# Substitutions in a nanobody designed against arsenate reductase

Target, arsenate reductase from Pseudomonadota: MSVVLYHNPKCSTSRNALALLREQGVEPTVVEYLKTGWDRETLERLASRTGLGLSGLLRKKEADAKALLDAGADDEAILAAAIAQPILIERPIVETDKGAVIGRPVERVLEVL

Starting nanobody, numbered sequentially along its chain: QLQLVESGGGLVQAGGSLRLSCTASGSVISMGWFRQGPGKEREFVAYIFLRSGSTYYADSVKGRFTISRDNAKNTLYLQMNSLKSEDTAVYYCAAIVLGGRARLVWGKGTRVTVSS

Co-folded model of the target and the binder:
């Protein structure tokens, strides 16, 4: 089973998601998206596979992400912003063959295992 | 109706400099530059969120390009130094504009050609 964790090691929820996956006997491919950045294909896939859309992937705690949400930004605006500023996307995200989920609360990662 | 007008493109020798300008006529959340080289997909270059003042750069241009804004002229700039042949592209100004729903708007582009 292919498992990818989109991870920020400075985030406790993201670290807890990694620990929970390992408790399930899963060693995920870890993507540190703040280092690699996002590309359009990945963001569109995650928006679809989570069922949240691009706006639902935005991290509301980030002031610039909240500004986009408050302004009702369209998908192209969200993509351009997230590619420029990767921290705007919520973490952790777990993607498997079954689907994708934002691990908030962290137990939600079990939904795609 | 917001419009983005780019200028400053041209032909320049490798190692040279150019400054691109983009004038926006309305309220924006953020502005930036993307580019499309021959046979390539459009790629991110530099971006600024106006309220936070945060600036972001693609790795390929860090240290060589600087994004800035002149509030008095309502103009976005991209200062491009130490130009390389791989910087050859059409450069597009982009903005996330306020309105009923915020949306991404593109300029028509300005061509930059870097010769050896």
């Amino acid at each position: 089973m292919s498992v990818v964790l989109y991870h920020n090691p400075k985030c406790s929820t993201s670290r807890n998601a990694l620990a929970l996956l390992r408790e399930q006997g899963v060693e995920p491919t870890v993507v540190e998206y703040l280092k690699t950045g996002w590309d359009r294909e990945t963001l569109e896939r995650l928006a679809s596979r989570t069922g949240l859309g691009l706006s639902g992937l935005l991290r509301k705690k980030e002031a610039d992400a909240k500004a986009l949400l408050d302004a009702g930004a369209d998908d192209e605006a969200i993509l351009a912003a997230a590619i420029a500023q990767p921290i705007l996307i919520e973490r952790p995200i777990v993607e498997t063959d079954k689907g994708a989920v934002i691990g908030r609360p962290v137990e939600r990662v079990l939904e795609v295992l | 109706q917001l419009q983005l007008v780019e200028s400053g493109g041209g032909l320049v020798q490798a190692g040279g400099s150019l400054r691109l300008s983009c004038t926006a006529s309305g309220s924006v959340i953020s502005m930036g530059w993307f580019r499309q080289g021959p046979g390539k997909e459009r790629e991110f270059v530099a971006y600024i969120f106006l309220r936070s003042g945060s600036t972001y750069y693609a790795d390929s241009v860090k240290g060589r390009f600087t994004i800035s804004r002149d509030n008095a002229k309502n103009t976005l700039y991209l200062q491009m130094n130490s130009l390389k042949s791989e910087d050859t592209a059409v450069y597009y100004c982009a903005a996330i504009v306020l309105g009923g729903r915020a949306r991404l708007v593109w300029g028509k582009g300005t061509r930059v050609t870097v010769s050896s």

All structures and binding outcomes were computed rather than measured.

## Round 1: Ser52Asp + Leu104Lys

Introducing Ser52Asp + Leu104Lys into the binder sharply lowered its predicted affinity. Binder Ser52 had hydrogen-bonded to target Asp64, and binder Leu104 had rested against target Glu76, Ala77 and Ala80. The variant could not be placed reliably, but adjacent carboxylates may have repelled, and lysine may have suited the alanines poorly. The starting sequence remained the working design.

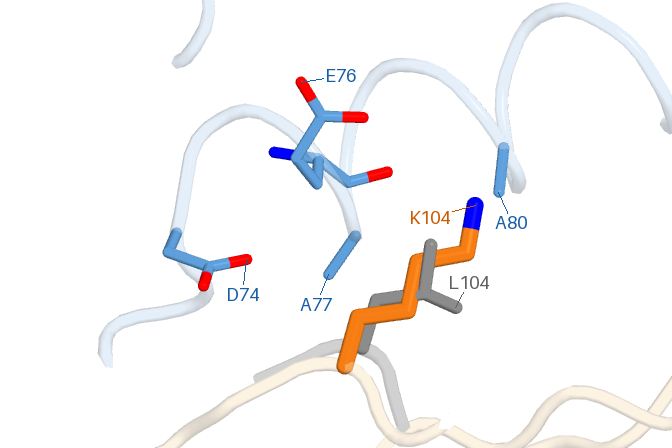
Leu104Lys overlaid on the earlier pose, with the old side chain gray, the new one orange, and target Asp74, Glu76, Ala77 and Ala80 blue. Only one of the repeated predictions is pictured each time, with dashes for its possible hydrogen bonds; the description keeps to bonds found in a majority of the models.

## Round 2: Ile96Trp + Leu104Thr

The binder carrying Ile96Trp + Leu104Thr fell far below the working design in predicted binding. Binder Ile96 had met target Leu68 and Ala77, and no dependable arrangement emerged after the change. Tryptophan may have crowded this patch, while threonine offered less nonpolar surface than leucine.

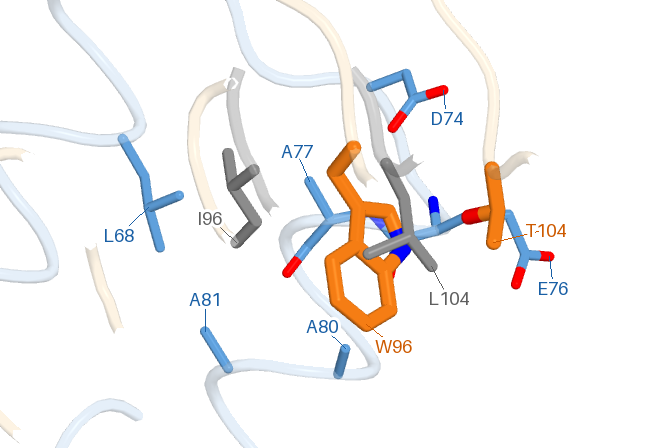
Ile96Trp + Leu104Thr with target Leu68, Glu76, Ala77 and Ala80.

## Round 3: Phe49Ile + Ser52Arg + Ala102Ser

Incorporating Phe49Ile + Ser52Arg + Ala102Ser was predicted to reduce affinity greatly. Binder Phe49 had covered target Asp64, Ala81 and Gln85, while binder Ala102 had formed backbone-to-backbone hydrogen bonds with target Ala71 and Asp74. The new contacts were uncertain. Arginine could in principle pair with target Asp64, but complementary charge did not rescue this combination.

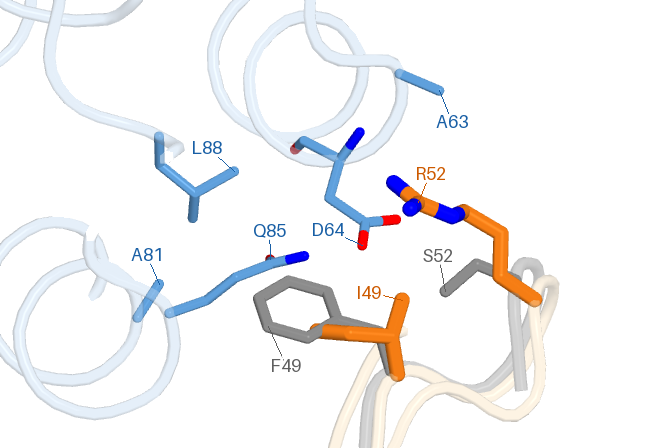
Phe49Ile + Ser52Arg overlaid on the earlier pose, near target Asp64, Ala81 and Gln85.

## Round 4: Phe49Arg + Tyr56His

Variant Phe49Arg + Tyr56His was modelled as a much weaker binder. Binder Tyr56 had lain against target Ala84 and Gln85, hydrogen-bonding to the latter. Exchanging two broad aromatic side chains for more polar ones plausibly cost packing, although the variant's placement was too doubtful to confirm this.

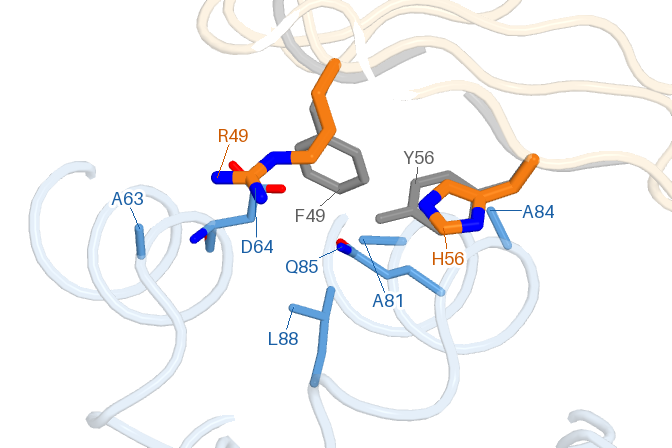
Phe49Arg + Tyr56His overlaid on the earlier pose, near target Asp64, Ala84 and Gln85.

## Round 5: Ile29Val + Ala102Phe

Introducing Ile29Val + Ala102Phe lowered predicted affinity steeply. Binder Ile29 had only grazed target Ala71, whereas binder Ala102 had nestled against target Ala71 and Ala73. No trustworthy complex resulted. Where two backbones approach closely enough to hydrogen-bond, a phenyl ring may be hard to accommodate.

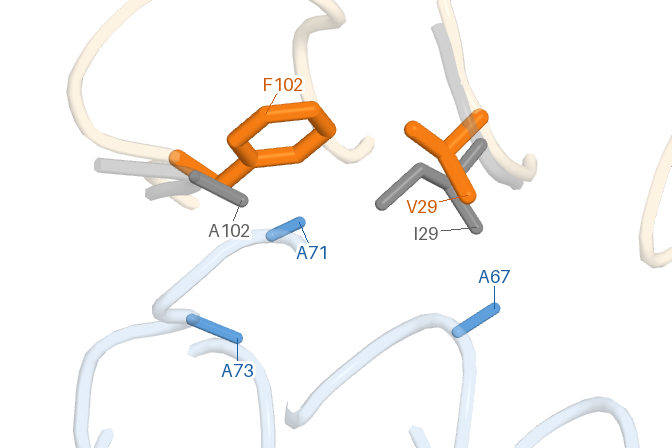
Ile29Val + Ala102Phe with target Ala67, Ala71 and Ala73.

## Round 6: Phe49Ser + Leu98Phe + Arg103Ser

With Phe49Ser + Leu98Phe + Arg103Ser, the binder was predicted to underperform the working design by a wide margin. Binder Leu98 had merely brushed target Ala71, as binder Arg103 had target Asp74 and Ala77. Loss of the binder's well-packed Phe49 ring was therefore a natural suspect, though the new geometry was unresolved.

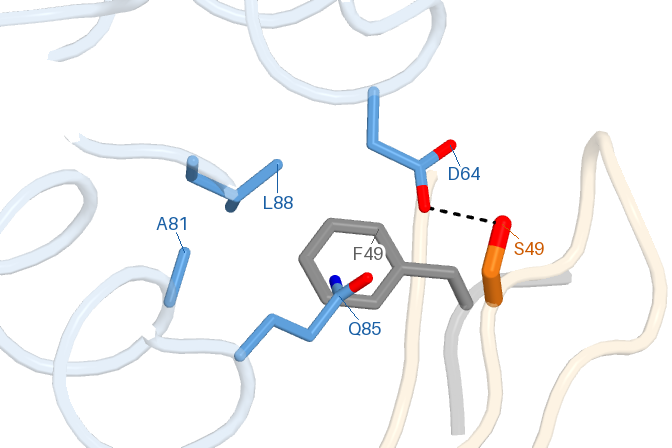
Phe49Ser with target Asp64, Ala81, Gln85 and Leu88.

## Round 7: Met31Glu + Ser52Thr

Incorporating Met31Glu + Ser52Thr reduced computed affinity. Binder residue 31 had no lasting target contact in either form. Binder Thr52 kept a hydroxyl but only skimmed target Asp64, losing the hydrogen bond that serine had made. That loss may have mattered in this combination, without showing threonine itself to be unsuitable.

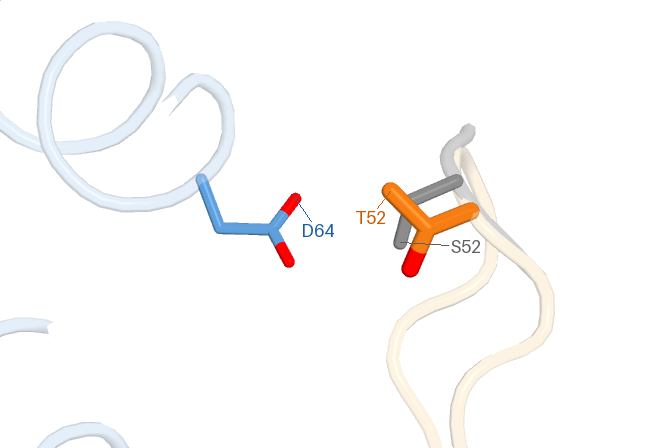
Ser52Thr with target Asp64.

## Round 8: Tyr47Phe + Ala102Ile

Variant Tyr47Phe + Ala102Ile behaved in the predictions as a severely compromised binder. Binder Tyr47 had leaned on target Ala84, and phenylalanine preserved its ring. Branched isoleucine may instead have disturbed the backbone pairing at binder position 102, but without a credible pose, a role for the missing hydroxyl remained possible.

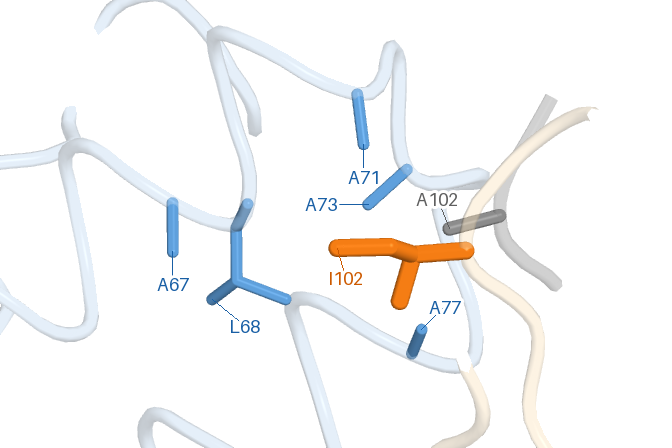
Ala102Ile with target Leu68, Ala71, Ala73 and Ala77.

## Round 9: Ser52Phe + Leu104Ile

Introducing Ser52Phe + Leu104Ile greatly lowered expected affinity and left the binding orientation uncertain. Phenylalanine removed the hydroxyl that had bonded to target Asp64. Isoleucine kept binder position 104 hydrophobic but moved its branch nearer the backbone, perhaps fitting the target helix less well.

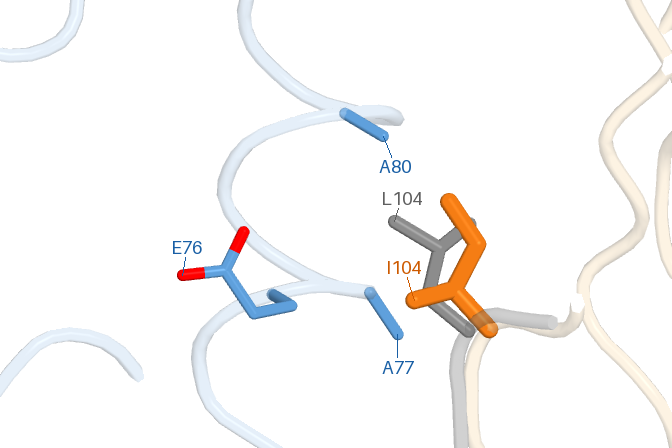
Leu104Ile with target Glu76, Ala77 and Ala80.

## Round 10: Ile29Pro + Arg103Ser

The binder carrying Ile29Pro + Arg103Ser trailed far behind the working design in predicted binding. Both original residues had touched the target only lightly, and the variant had no reliable pose, so contacts did not explain the loss. Proline may have distorted the binder's loop.

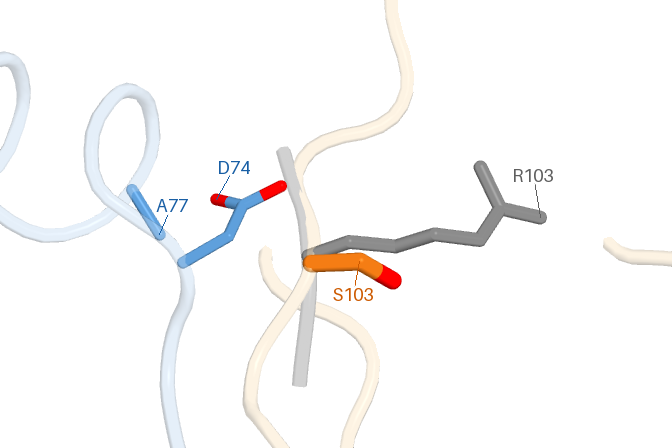
Arg103Ser overlaid on the earlier pose, near target Asp74 and Ala77.

## Round 11: Ile29Gln + Arg101Pro + Leu104Phe

Incorporating Ile29Gln + Arg101Pro + Leu104Phe was predicted to cut affinity heavily. Binder Arg101 had hydrogen-bonded to the backbone of target Gly72, and proline cannot donate such a bond. Phenylalanine may also have been too bulky beside target Ala77 and Ala80, though the complex was too uncertain to tell.

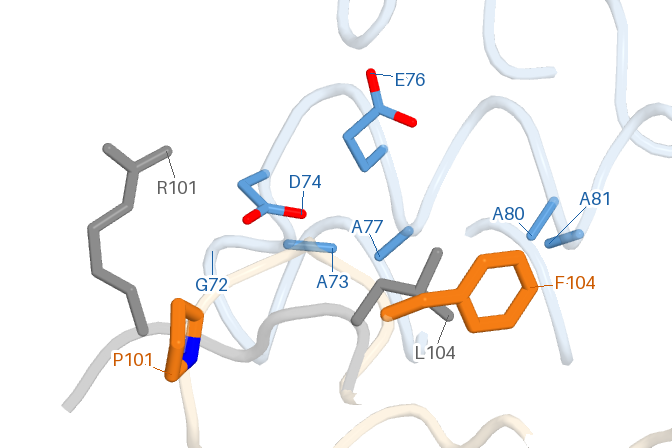
Arg101Pro + Leu104Phe overlaid on the earlier pose, near target Gly72, Asp74, Ala77 and Ala80.

## Round 12: Met31Glu + Gly100Pro

Variant Met31Glu + Gly100Pro was modelled as roughly equivalent to the working design. Proline gave up the faint contact between binder Gly100 and target Ala71, and binder Glu31 found no steady partner. Both positions appeared tolerant, but the pair was not carried forward.

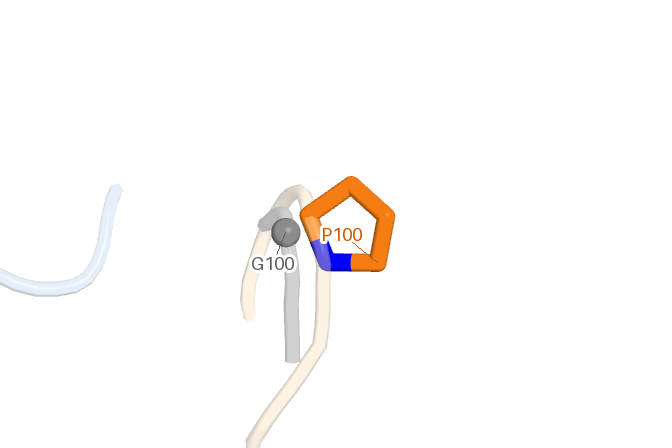
Gly100Pro, with no target residue near enough to be drawn.

## Round 13: Tyr56Ile + Arg103His

Introducing Tyr56Ile + Arg103His lowered predicted affinity. Binder Ile56 still lay against target Ala84 and Gln85 but lacked tyrosine's hydrogen bond to Gln85. Binder His103 stayed as peripheral as arginine had been. The lost bond was thus the likelier cause, suggesting that nonpolar packing alone could not replace tyrosine.

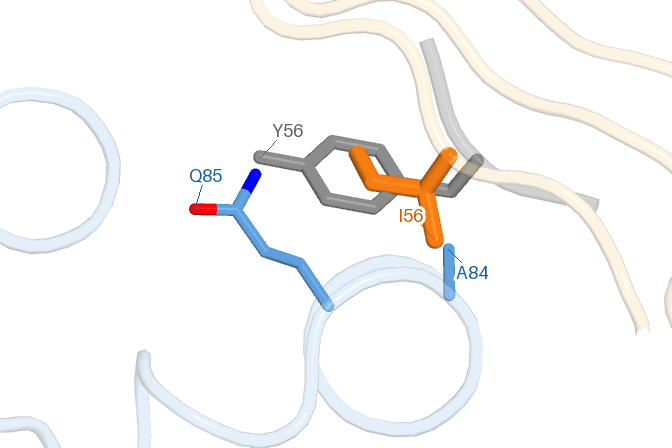
Tyr56Ile with target Ala84 and Gln85.

## Round 14: Ile29Leu + Gly100Arg

The binder carrying Ile29Leu + Gly100Arg outperformed the working design in predicted binding and replaced it. Where binder Ile29 had grazed target Ala71, leucine settled against target Ala67 and Leu68. Binder Arg100, like glycine, scarcely reached target Ala71. The gain probably reflected leucine's shape, which branches farther from the backbone, although neither substitution was tested alone.

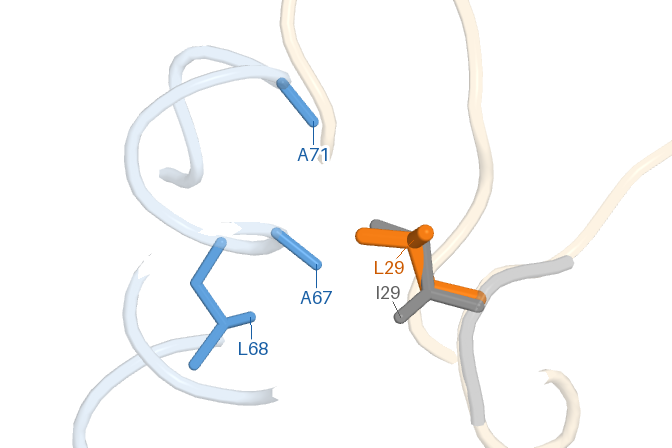
Ile29Leu with target Ala67, Leu68 and Ala71.

## Round 15: Ser52Thr + Ile96Val

Incorporating Ser52Thr + Ile96Val boosted computed affinity, and both substitutions were kept. Binder Thr52 retained the hydrogen bond to target Asp64 and added packing against it. The shorter binder Val96 still met target Ala77 but no longer reached Leu68. Threonine had lost the same bond in round 7, so its value apparently depended on the surrounding sequence.

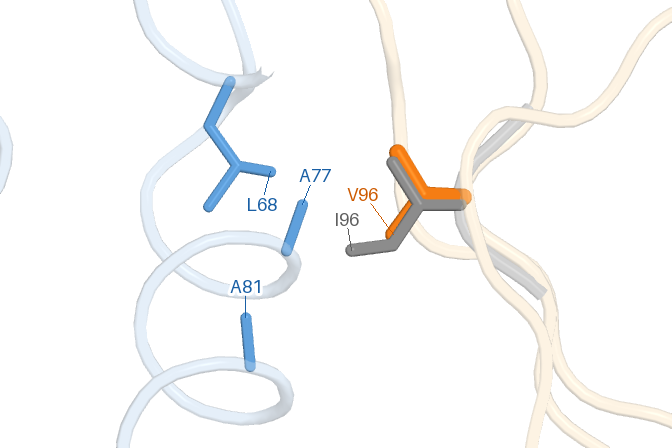
Ile96Val with target Leu68, Ala77 and Ala81.

## Round 16: Ala102Leu + Leu104Val

Variant Ala102Leu + Leu104Val was predicted to be a far poorer binder. In the working design, binder Leu104 now supplemented its packing with a backbone hydrogen bond to target Asp74, also a partner of binder Ala102. Enlarging one side chain while shortening the other may have unseated this segment, but no dependable placement was found.

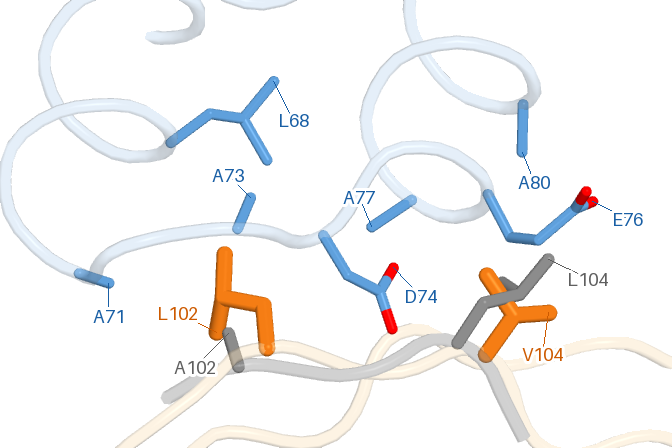
Ala102Leu + Leu104Val with target Ala71, Ala73, Asp74, Ala77 and Ala80.

## Round 17: Met31Glu + Arg51Gly + Thr55Ile

Introducing Met31Glu + Arg51Gly + Thr55Ile raised predicted affinity, and all three entered the working design. Binder Arg51 had brushed target Ala63 and Ala67, whereas glycine made no persistent contact. Binder positions 31 and 55 made none before or after. The contacts did not explain the gain, which may have arisen from altered loop conformation.

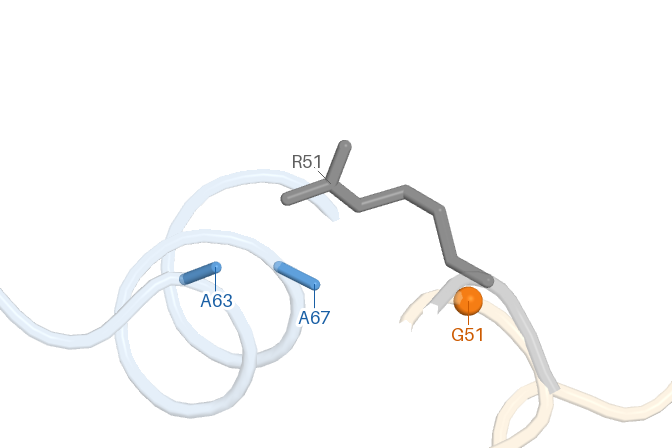
Arg51Gly with target Ala63 and Ala67.

## Round 18: Leu29Tyr + Glu31Met + Leu104Ile

With Leu29Tyr + Glu31Met + Leu104Ile, the binder fell far short of the working design in predicted binding and could not be positioned with confidence. Tyrosine may have been too large for leucine's place against target Ala67 and Leu68. However, Leu104Ile had also accompanied the large loss in round 9, and the reversion at binder position 31 could have contributed.

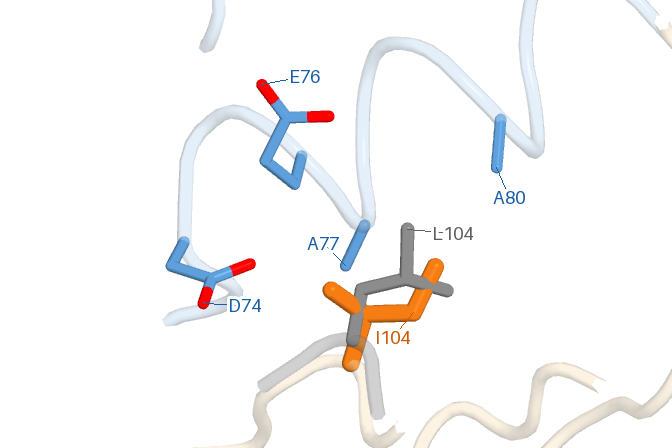
Leu104Ile with target Asp74, Glu76, Ala77 and Ala80.

## Round 19: Tyr47Val + Leu104Tyr

Incorporating Tyr47Val + Leu104Tyr drastically reduced expected affinity, so the working design stood. Valine removed the ring that had met target Ala84, while tyrosine added one where leucine had fitted against target Glu76, Ala77 and Ala80. The new interface was ill defined, and either a gap or crowding could have been responsible.

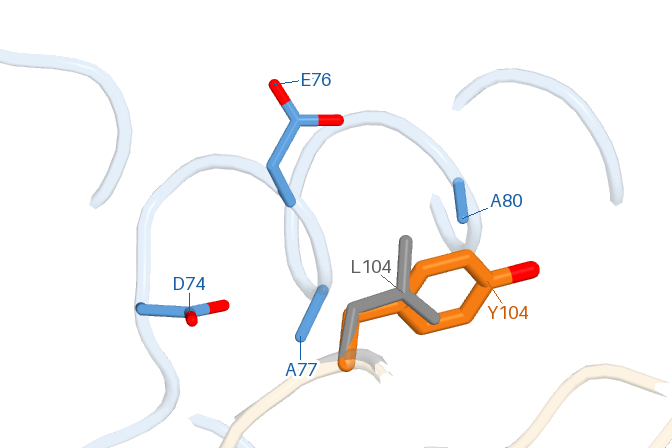
Leu104Tyr with target Asp74, Glu76, Ala77 and Ala80.

## Ile29Leu + Met31Glu + Arg51Gly + Ser52Thr + Thr55Ile + Ile96Val + Gly100Arg

The best design combined the substitutions of rounds 14, 15 and 17. Its predicted binding far exceeded that of the starting nanobody, and its interface was modelled with confidence.

Final sequence: QLQLVESGGGLVQAGGSLRLSCTASGSVLSEGWFRQGPGKEREFVAYIFLGTGSIYYADSVKGRFTISRDNAKNTLYLQMNSLKSEDTAVYYCAAVVLGRRARLVWGKGTRVTVSS

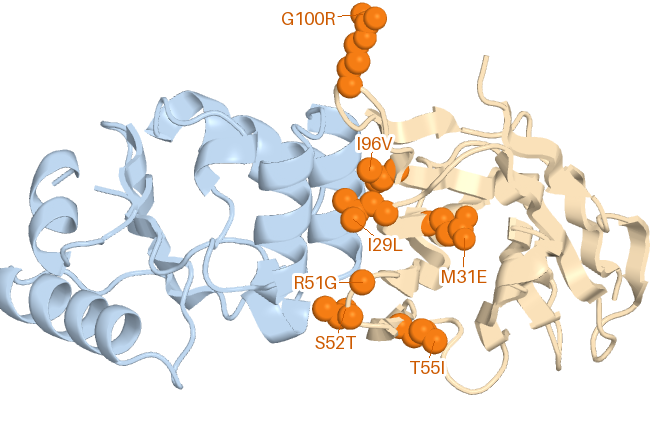
The final complex, with the target pale blue, the binder pale orange and the side chains that differ from the start as orange spheres.

## What this target wants from a binder

The predictions favored nonpolar coverage of an alanine-rich helical surface. Binder aromatics supplied much of it: Phe34 on target Ala80, Phe44 on target Ile83 and Ala84, Tyr47 on target Ala84, and Phe49 across target Asp64, Ala81, Ala84, Gln85 and Leu88. The first two were never varied. Aliphatic binder residues extended the patch, with Leu29 on target Ala67 and Leu68, Val96 on target Ala77, and Leu104 on target Glu76, Ala77 and Ala80.

They also favored hydrogen bonds around this patch. A small hydroxyl-bearing residue at binder position 52 suited target Asp64, and binder Tyr56 suited target Gln85. Along the target loop, binder Arg101 bonded to the backbone of target Gly72, the backbone of the small binder Ala102 paired with target Ala71 and Asp74, and binder Leu104 added a backbone bond to target Asp74.

The predictions argued against replacing binder Phe49, enlarging binder Ala102 or exchanging binder Leu104, even for isoleucine. Every such variant suffered a large computed loss, as did those with a charged or bulky residue at binder position 52. Because substitutions always came in groups, these preferences remained inferences from recurring patterns.